The starting design is a 72-residue helical minibinder aimed at a DUF2505 domain-containing protein from Myxococcota. Every structure and effect described here is predicted, with no binding measurements involved.

Target: MAKFTLKNIFETDKDTFWAKVFFDEEYNRRLYLEALGFKGYELLELKELPGGVRTRRIRTEPKSEAPAVVTKLIGGDISYTEEGRWDPSTGIWKYTITTSKLSDKISIAGTFWVEPRGDKRIERICENDIQVKIFGVGGTVEGFIEKTTRDSYAKTEAFTNAFIREKGL

Starting design: MSSRERILRLRRRAAEGESDEERRAREMTEEELEELLEEFKREDEELVEVVIAAGMFGSAEEVKYAIFALKD

Here is the predicted structure of the unmutated complex.
């Protein structure tokens, strides 16, 4: 079990972040395909429910950097399905990510919210929960996932602030 | 040494930081990697699962290092 907190600083306010950034299709497509270098991104579902609750499912395909023999061992495409729920009454996004391989042994979940940090400045606080059920020694794989998550969050922060500036948000 | 003990050794080595082993791992050829993976397949499916998981999330160097560390 790996539980860790990641924090990002975004140069906008809370309402703008949720209303115009986080759920925006252009933002998400460019985040995954351009900033994170994924080879695939697809919005599967976006729903608005009573009380302003939003749910979203997306499918993404990362670009593997693994050696060719390992890529062959994996057996083709790697994809992730992220499902999440945002409740405007709490301001919390809760999500899970299902992997295309080893989904019965890899659990990736988390929550995040934002806190104001001054004028046009918010801090996103993400609490990640990663569990890998391999031998009871899944801690090594959890470490790989944690490092990849930390690296992705750094790229996400840079891109998100560039997007905010580009769109005048 | 059991598969579990070899996987635990991998965790310990990662915590200790870069070493000559990391350089040797980076220098492994595709043929050497393939031979090790075939040995893992014959030995224990869970070793293969660790490699697959590493390949989904790790850099090329991290994946090679995981394979290198598991070979002992």
């Amino acid at each position: 079990m790996a539980k860790f907190t990641l924090k990002n600083i975004f140069e906008t306010d809370k309402d703008t972040f949720w209303a115009k950034v986080f759920f925006d299709e252009e933002y998400n497509r460019r985040l995954y395909l351009e900033a994170l270098g994924f080879k695939g991104y697809e919005l599967l579902e976006l729903k608005e429910l009573p009380g302003g609750v939003r749910t979203r499912r997306i499918r993404t395909e990362p670009k593997s950097e693994a050696p060719a023999v390992v890529t062959k061992l994996i057996g083709g495409d790697i994809s992730y399905t992220e499902e999440g729920r945002w409740d405007p009454s709490t301001g919390i996004w809760k999500y899970t990510i299902t992997t295309s391989k080893l989904s019965d042994k890899i659990s990736i979940a988390g929550t995040f919210w934002v806190e104001p940090r001054g004028d046009k400045r918010i801090e996103r606080i993400c609490e990640n929960d990663i569990q890998v059920k391999i031998f009871g020694v899944g801690g090594t794989v959890e470490g790989f996932i944690e490092k990849t998550t930390r690296d992705s969050y750094a790229k996400t922060e840079a891109f998100t602030n560039a997007f905010i500036r580009e769109k005048g948000l | 040494m059991s598969s579990r003990e070899r996987i635990l050794r991998l965790r310990r080595r990662a915590a200790e930081g870069e070493s000559d082993e990391e350089r040797r791992a980076r220098e492994m050829t595709e043929e050497e990697l393939e031979e090790l993976l075939e040995e893992f397949k014959r030995e224990d499916e869970e070793l293969v699962e660790v490699v697959i998981a590493a390949g989904m999330f790790g850099s090329a160097e991290e994946v090679k290092y995981a394979i290198f560390a598991l070979k002992d």

The binder's helix 3 lies along a greasy target patch formed by Pro67, Val69, Val70 and Leu73, while helix 1 meets target Val137 and Thr140. Helix 4 sets Met56 and Phe57 among hydrophobic side chains and pairs Glu49 with target Lys105. All mutations are in the binder.

## Mutant 1

Ala14Met, Ala15Arg, Ile52Val and Ser59Thr come together. Neither alanine has a steady contact, Ile52 rests on target Leu73, Ile74 and Leu102, and Ser59 grazes target Glu65. The mutant is expected to be a stronger binder and becomes the parent sequence. Val52 keeps the same partners, and Met14 reaches target Phe144. That added hydrophobic contact may help, though no mutation is isolated.

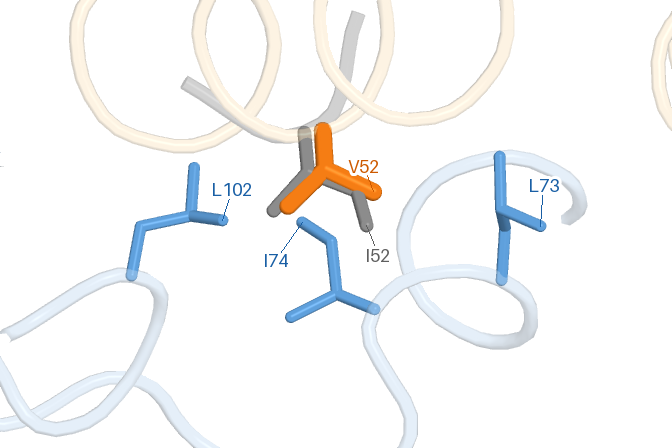
Ile52Val beside target Leu73, Ile74 and Leu102, with the old side chain gray, the new one orange and target residues blue. Here and below, any dashes link polar atoms that lie close in one sampled model; the description keeps to bonds found in a majority of the models.

## Mutant 2

Arg4Glu reverses the charge of a helix 1 residue lying against target Phe135. It is predicted to be deleterious. Glu4 finds no steady partner and binder Leu8 also leaves that ring, suggesting that arginine's long side chain helps seat the helix.

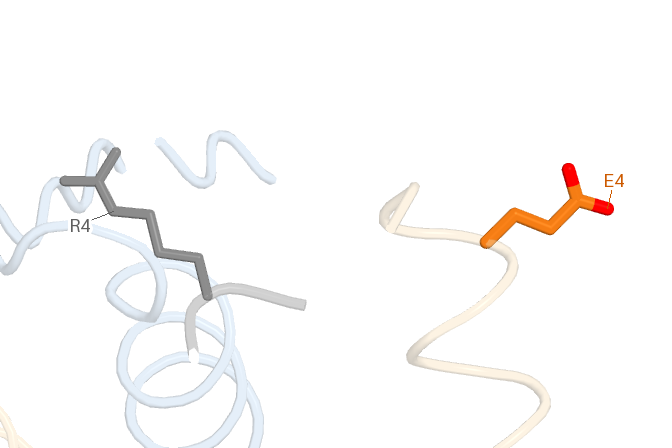
Arg4Glu, with the old binder overlaid on the new pose and no target residue near enough to draw.

## Mutant 3

Arg11Lys and Glu34Arg alter residues near target Thr140 and Val69, respectively. Glu49Pro replaces the salt bridge partner, and Phe57Ile a ring nestled among target Tyr80, Ile106, Val141, Phe144 and Ile145. A much weaker binder is expected. The bridge disappears and Ile57 misses target Tyr80 and Ile106. Proline may also distort helix 4.

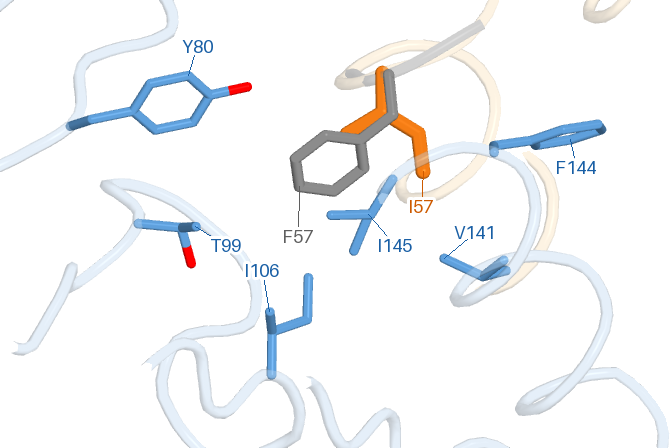
Phe57Ile among target Tyr80, Ile106, Val141, Phe144 and Ile145.

## Mutant 4

Leu37Tyr enlarges a residue touching target Val69, Val70 and Leu73, while Glu46Ala trims one that brushes target Phe135. The pair is predicted to be strongly deleterious. The pose shifts, and Tyr37 hydrogen-bonds to the target Leu73 backbone but leaves both valines, perhaps because its ring is too bulky.

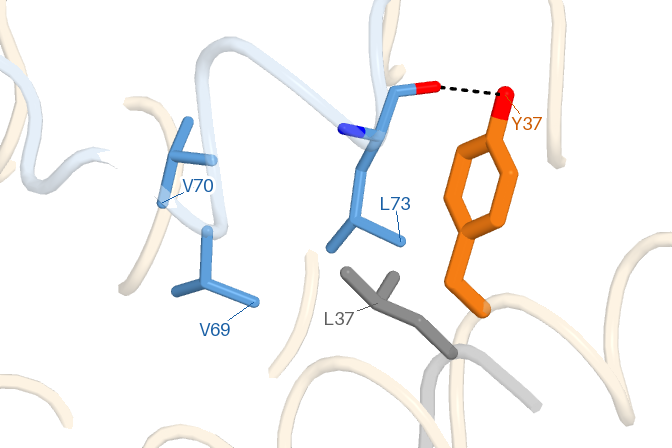
Leu37Tyr with target Val69, Val70 and Leu73.

## Mutant 5

Glu30Lys replaces a hydrogen-bond partner of the target backbone at Ala68 and Val69, and Glu49Asp shortens the acid facing target Lys105. This is expected to be a weaker binder. Asp49 keeps the salt bridge, but Lys30 loses the hydrogen bonds and sits near target Lys72, which probably repels it.

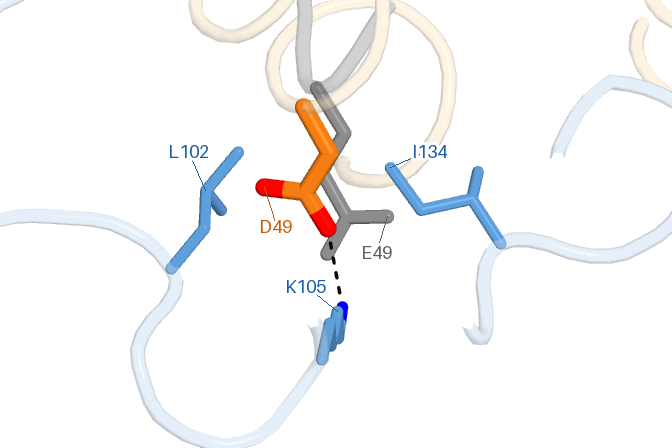
Glu49Asp with target Leu102, Lys105 and Ile134.

## Mutant 6

Val50Leu lengthens a helix 4 side chain resting on target Val137. The mutation is predicted to be deleterious. Leu50 keeps that contact, but helix 1 loses contacts with target Phe135 and Gly136 as others form elsewhere. The extra bulk may nudge the binder aside.

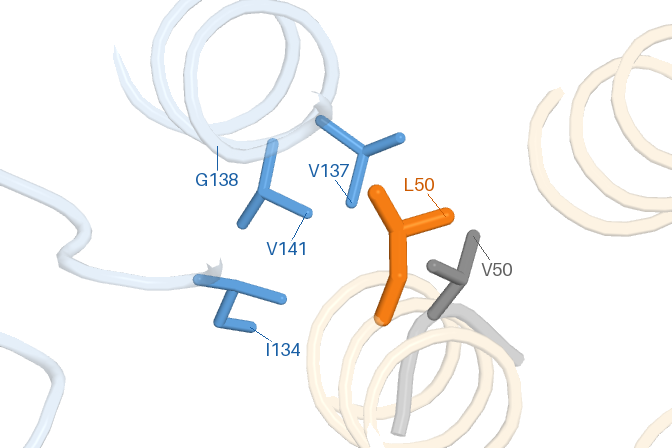
Val50Leu with target Ile134, Val137, Gly138 and Val141.

## Mutant 7

Ile7Leu sits at target Phe135 and Gly136, Glu30Lys and Leu33Lys along target Pro67 to Val69, and Ala53Ser at target Val141. Together they are predicted to be strongly deleterious. No reliable pose emerges, although making two hydrophobic contacts polar is a plausible cost.

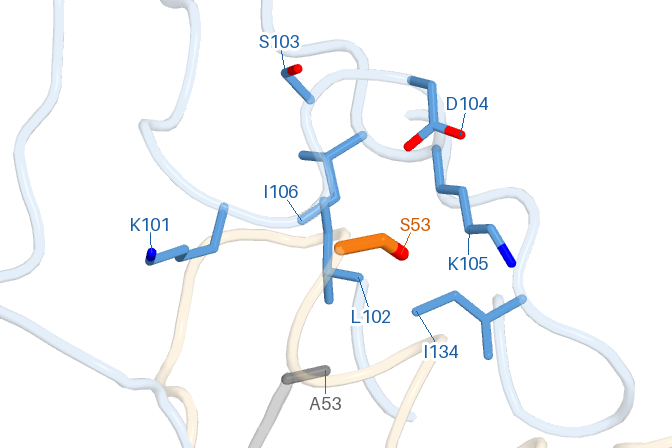
Ala53Ser overlaid on the earlier pose, near target Leu102, Lys105, Ile106 and Ile134.

## Mutant 8

Arg11Tyr and Met14Leu change residues by target Thr140 and Phe144, while Leu33Ile and Glu34Trp change two on target Val69. The result is expected to be a much weaker binder. All four new side chains still lie against the target, so their contacts do not explain the drop.

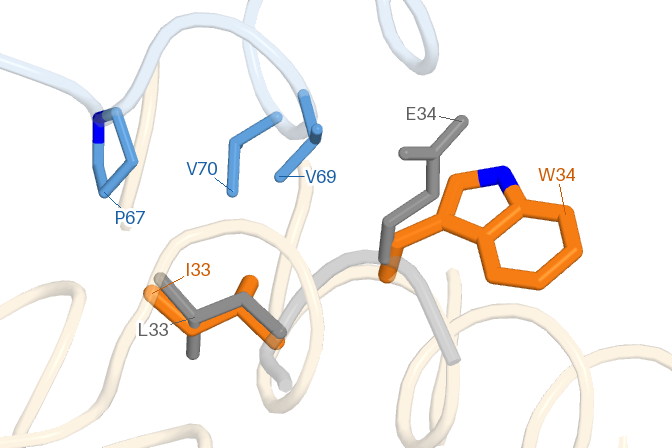
Leu33Ile and Glu34Trp with target Pro67, Val69 and Val70.

## Mutant 9

Glu30Ile and Glu46Ile replace the acid bonded to the target's Ala68 and Val69 backbone and the one skimming target Phe135. They are predicted to be highly deleterious. Ile46 gains target Ile134 and Val137, but Ile30 cannot make the hydrogen bonds and helix 1 slides off target Phe135. Either loss could matter.

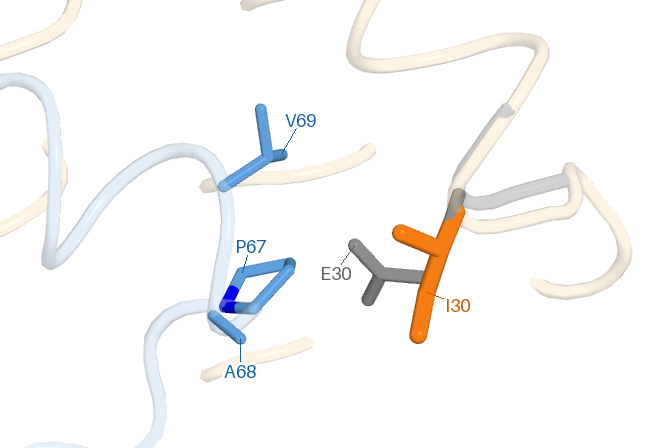
Glu30Ile with target Pro67, Ala68 and Val69.

## Mutant 10

Met56Val shortens a residue spanning target Ile78, Thr99, Lys101 and Leu102, and Phe57Ile swaps the ring by target Ile106. Ala60Gly and Ile67Leu alter faint helix 5 contacts. A far weaker binder is expected, and it cannot be placed with confidence. Two adjacent beta-branched residues may suit both the helix and the target surface poorly.

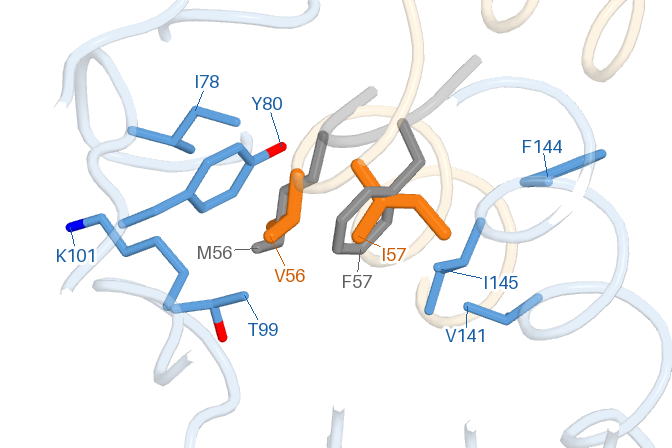
Phe57Ile and Met56Val with target Ile78, Tyr80, Thr99, Val141 and Phe144.

## Mutant 11

Leu33Arg and Leu37Ile change the leucines covering target Pro67, Val69, Val70 and Leu73. The combination is predicted to be strongly deleterious. Its pose is uncertain, but a charge on this greasy patch is a likely liability.

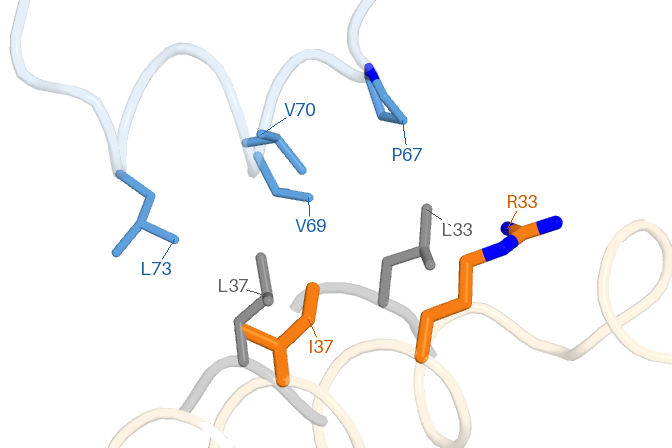
Leu37Ile and Leu33Arg overlaid on the earlier pose, with target Pro67, Val69, Val70 and Leu73.

## Mutant 12

Arg4Ala and Ile7Met alter contacts with target Phe135, Glu49Arg the bridge to target Lys105, and Val51Phe the packing against target Val70 and Leu73. This mutant is expected to be a much weaker binder. Helix 1 leaves the target ring, the bridge breaks, and Phe51 only grazes the surface, so several losses probably add up.

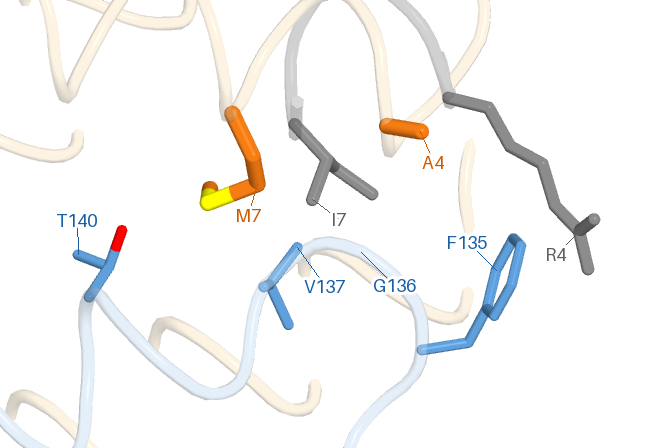
Ile7Met and Arg4Ala with target Phe135, Gly136, Val137 and Thr140.

## Mutant 13

Glu34Lys flips the charge of a helix 3 residue on target Val69. It is predicted to be beneficial and joins the parent sequence. Lys34 keeps that contact, while binder Arg11 gains a hydrogen bond to the target Gly136 backbone and binder Lys41 reaches target Leu73. The benefit may therefore be indirect.

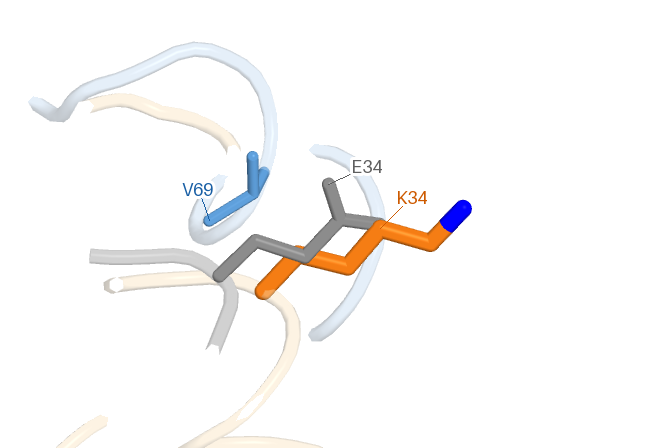
Glu34Lys beside target Val69.

## Mutant 14

Leu8Phe sits at target Phe135, Leu33Val at target Pro67 and Val69, and Gly58Ala and Glu62Met near target Phe144. The set is predicted to be highly deleterious. Met62 adds target Lys147, but Phe8 loses target Phe135 and Val33 falls short of target Val69, which may outweigh the gain.

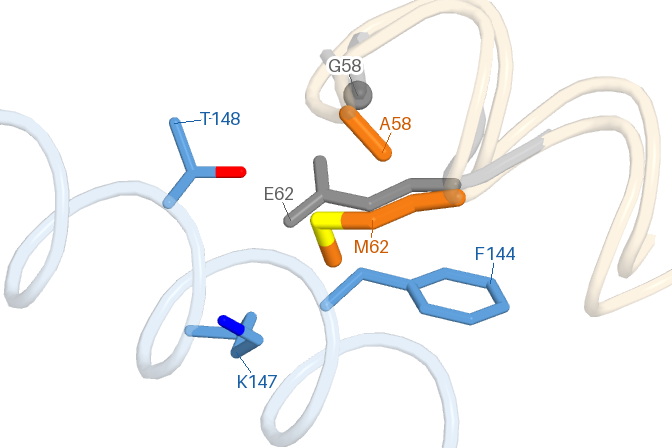
Glu62Met and Gly58Ala with target Phe144, Lys147 and Thr148, the old binder overlaid on the new pose.

## Mutant 15

Arg26Ala changes a helix 2 residue with no steady contact. Gly55Ala adds a methyl where helix 4 skims target Ser64, Ala66, Val70 and Ile74. A stronger binder is expected, and both mutations enter the parent sequence. The Ala55 backbone hydrogen-bonds to target Ser64, and helix 3 gains contacts with target Leu73. Alanine may steady helix 4, though either mutation could be responsible.

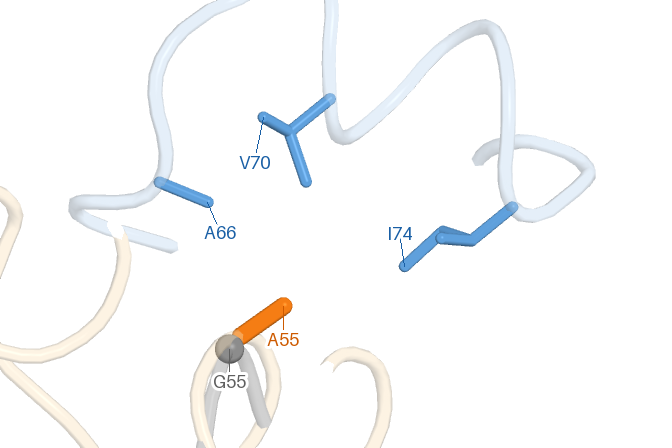
Gly55Ala with target Ala66, Val70 and Ile74.

## Mutant 16

Arg11Ser, Glu38Asn, Glu49Arg and Phe57Ile replace partners of target Gly136, Leu73, Lys105 and Ile106, respectively. They are predicted to be strongly deleterious. Ser11 keeps its hydrogen bond, but Arg49 faces a like charge and Ile57 loses target Ile106 and Ile145. Repulsion and poorer packing probably both contribute.

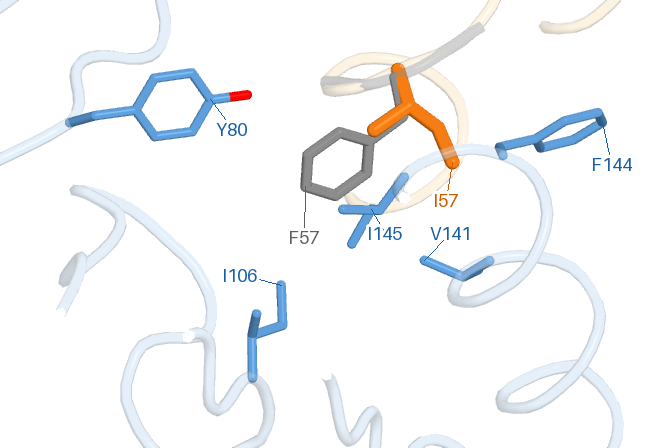
Phe57Ile with target Tyr80, Ile106, Val141, Phe144 and Ile145.

## Mutant 17

Leu8Val shrinks a residue on target Phe135. Arg11Leu and Lys41Asp replace hydrogen-bond donors to target Gly136 and Leu73, and Glu49Ser replaces the acid at target Lys105. This is expected to be a far weaker binder. There is no dependable pose, but the new side chains seem ill suited to preserving those three polar links.

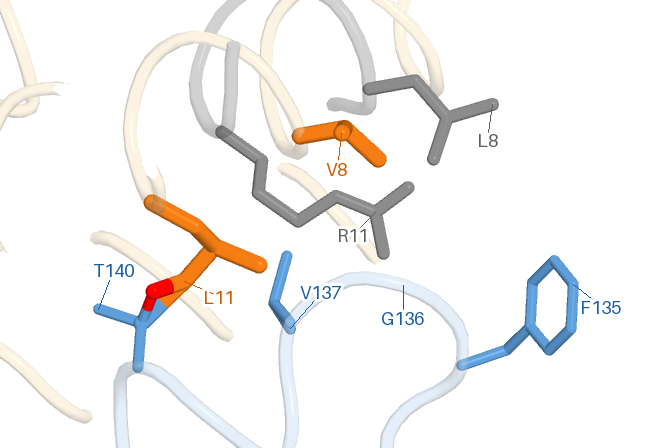
Arg11Leu and Leu8Val with target Phe135, Gly136, Val137 and Thr140.

## What the target wants

The best design is mutant 15, which carries Ala14Met, Ala15Arg, Arg26Ala, Glu34Lys, Ile52Val, Gly55Ala and Ser59Thr. It is expected to be a much stronger binder than the start, and its interface is predicted with confidence.

Final design: MSSRERILRLRRRMREGESDEERRAAEMTEEELKELLEEFKREDEELVEVVVAAAMFGTAEEVKYAIFALKD

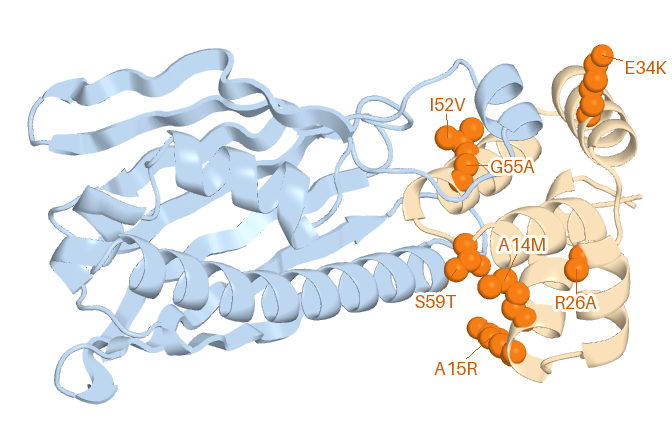
The final complex, with the target pale blue, the binder pale orange and side chains that differ from the start as orange spheres.

The predictions favor three areas of largely hydrophobic contact. On helix 1, Arg4, Ile7 and Leu8 gather around target Phe135, and Met14 reaches target Phe144. On helix 3, Leu33 and Leu37 cover the target patch from Pro67 to Leu73, with lysine preferred over glutamate at position 34. On helix 4, compact Val50, Val52, Ala53 and Ala55 accompany the long Met56 and aromatic Phe57. Polar links complete the fit: binder Glu49 pairs with target Lys105, and binder Arg11 and Lys41 hydrogen-bond to the target backbone.

The clearest things to avoid, each predicted from a single mutation, are glutamate at binder position 4 and leucine at 50. Every mutant that replaces binder Glu30, Leu33, Leu37, Glu49 or Phe57 is also expected to be weaker, although those mutations always come with others.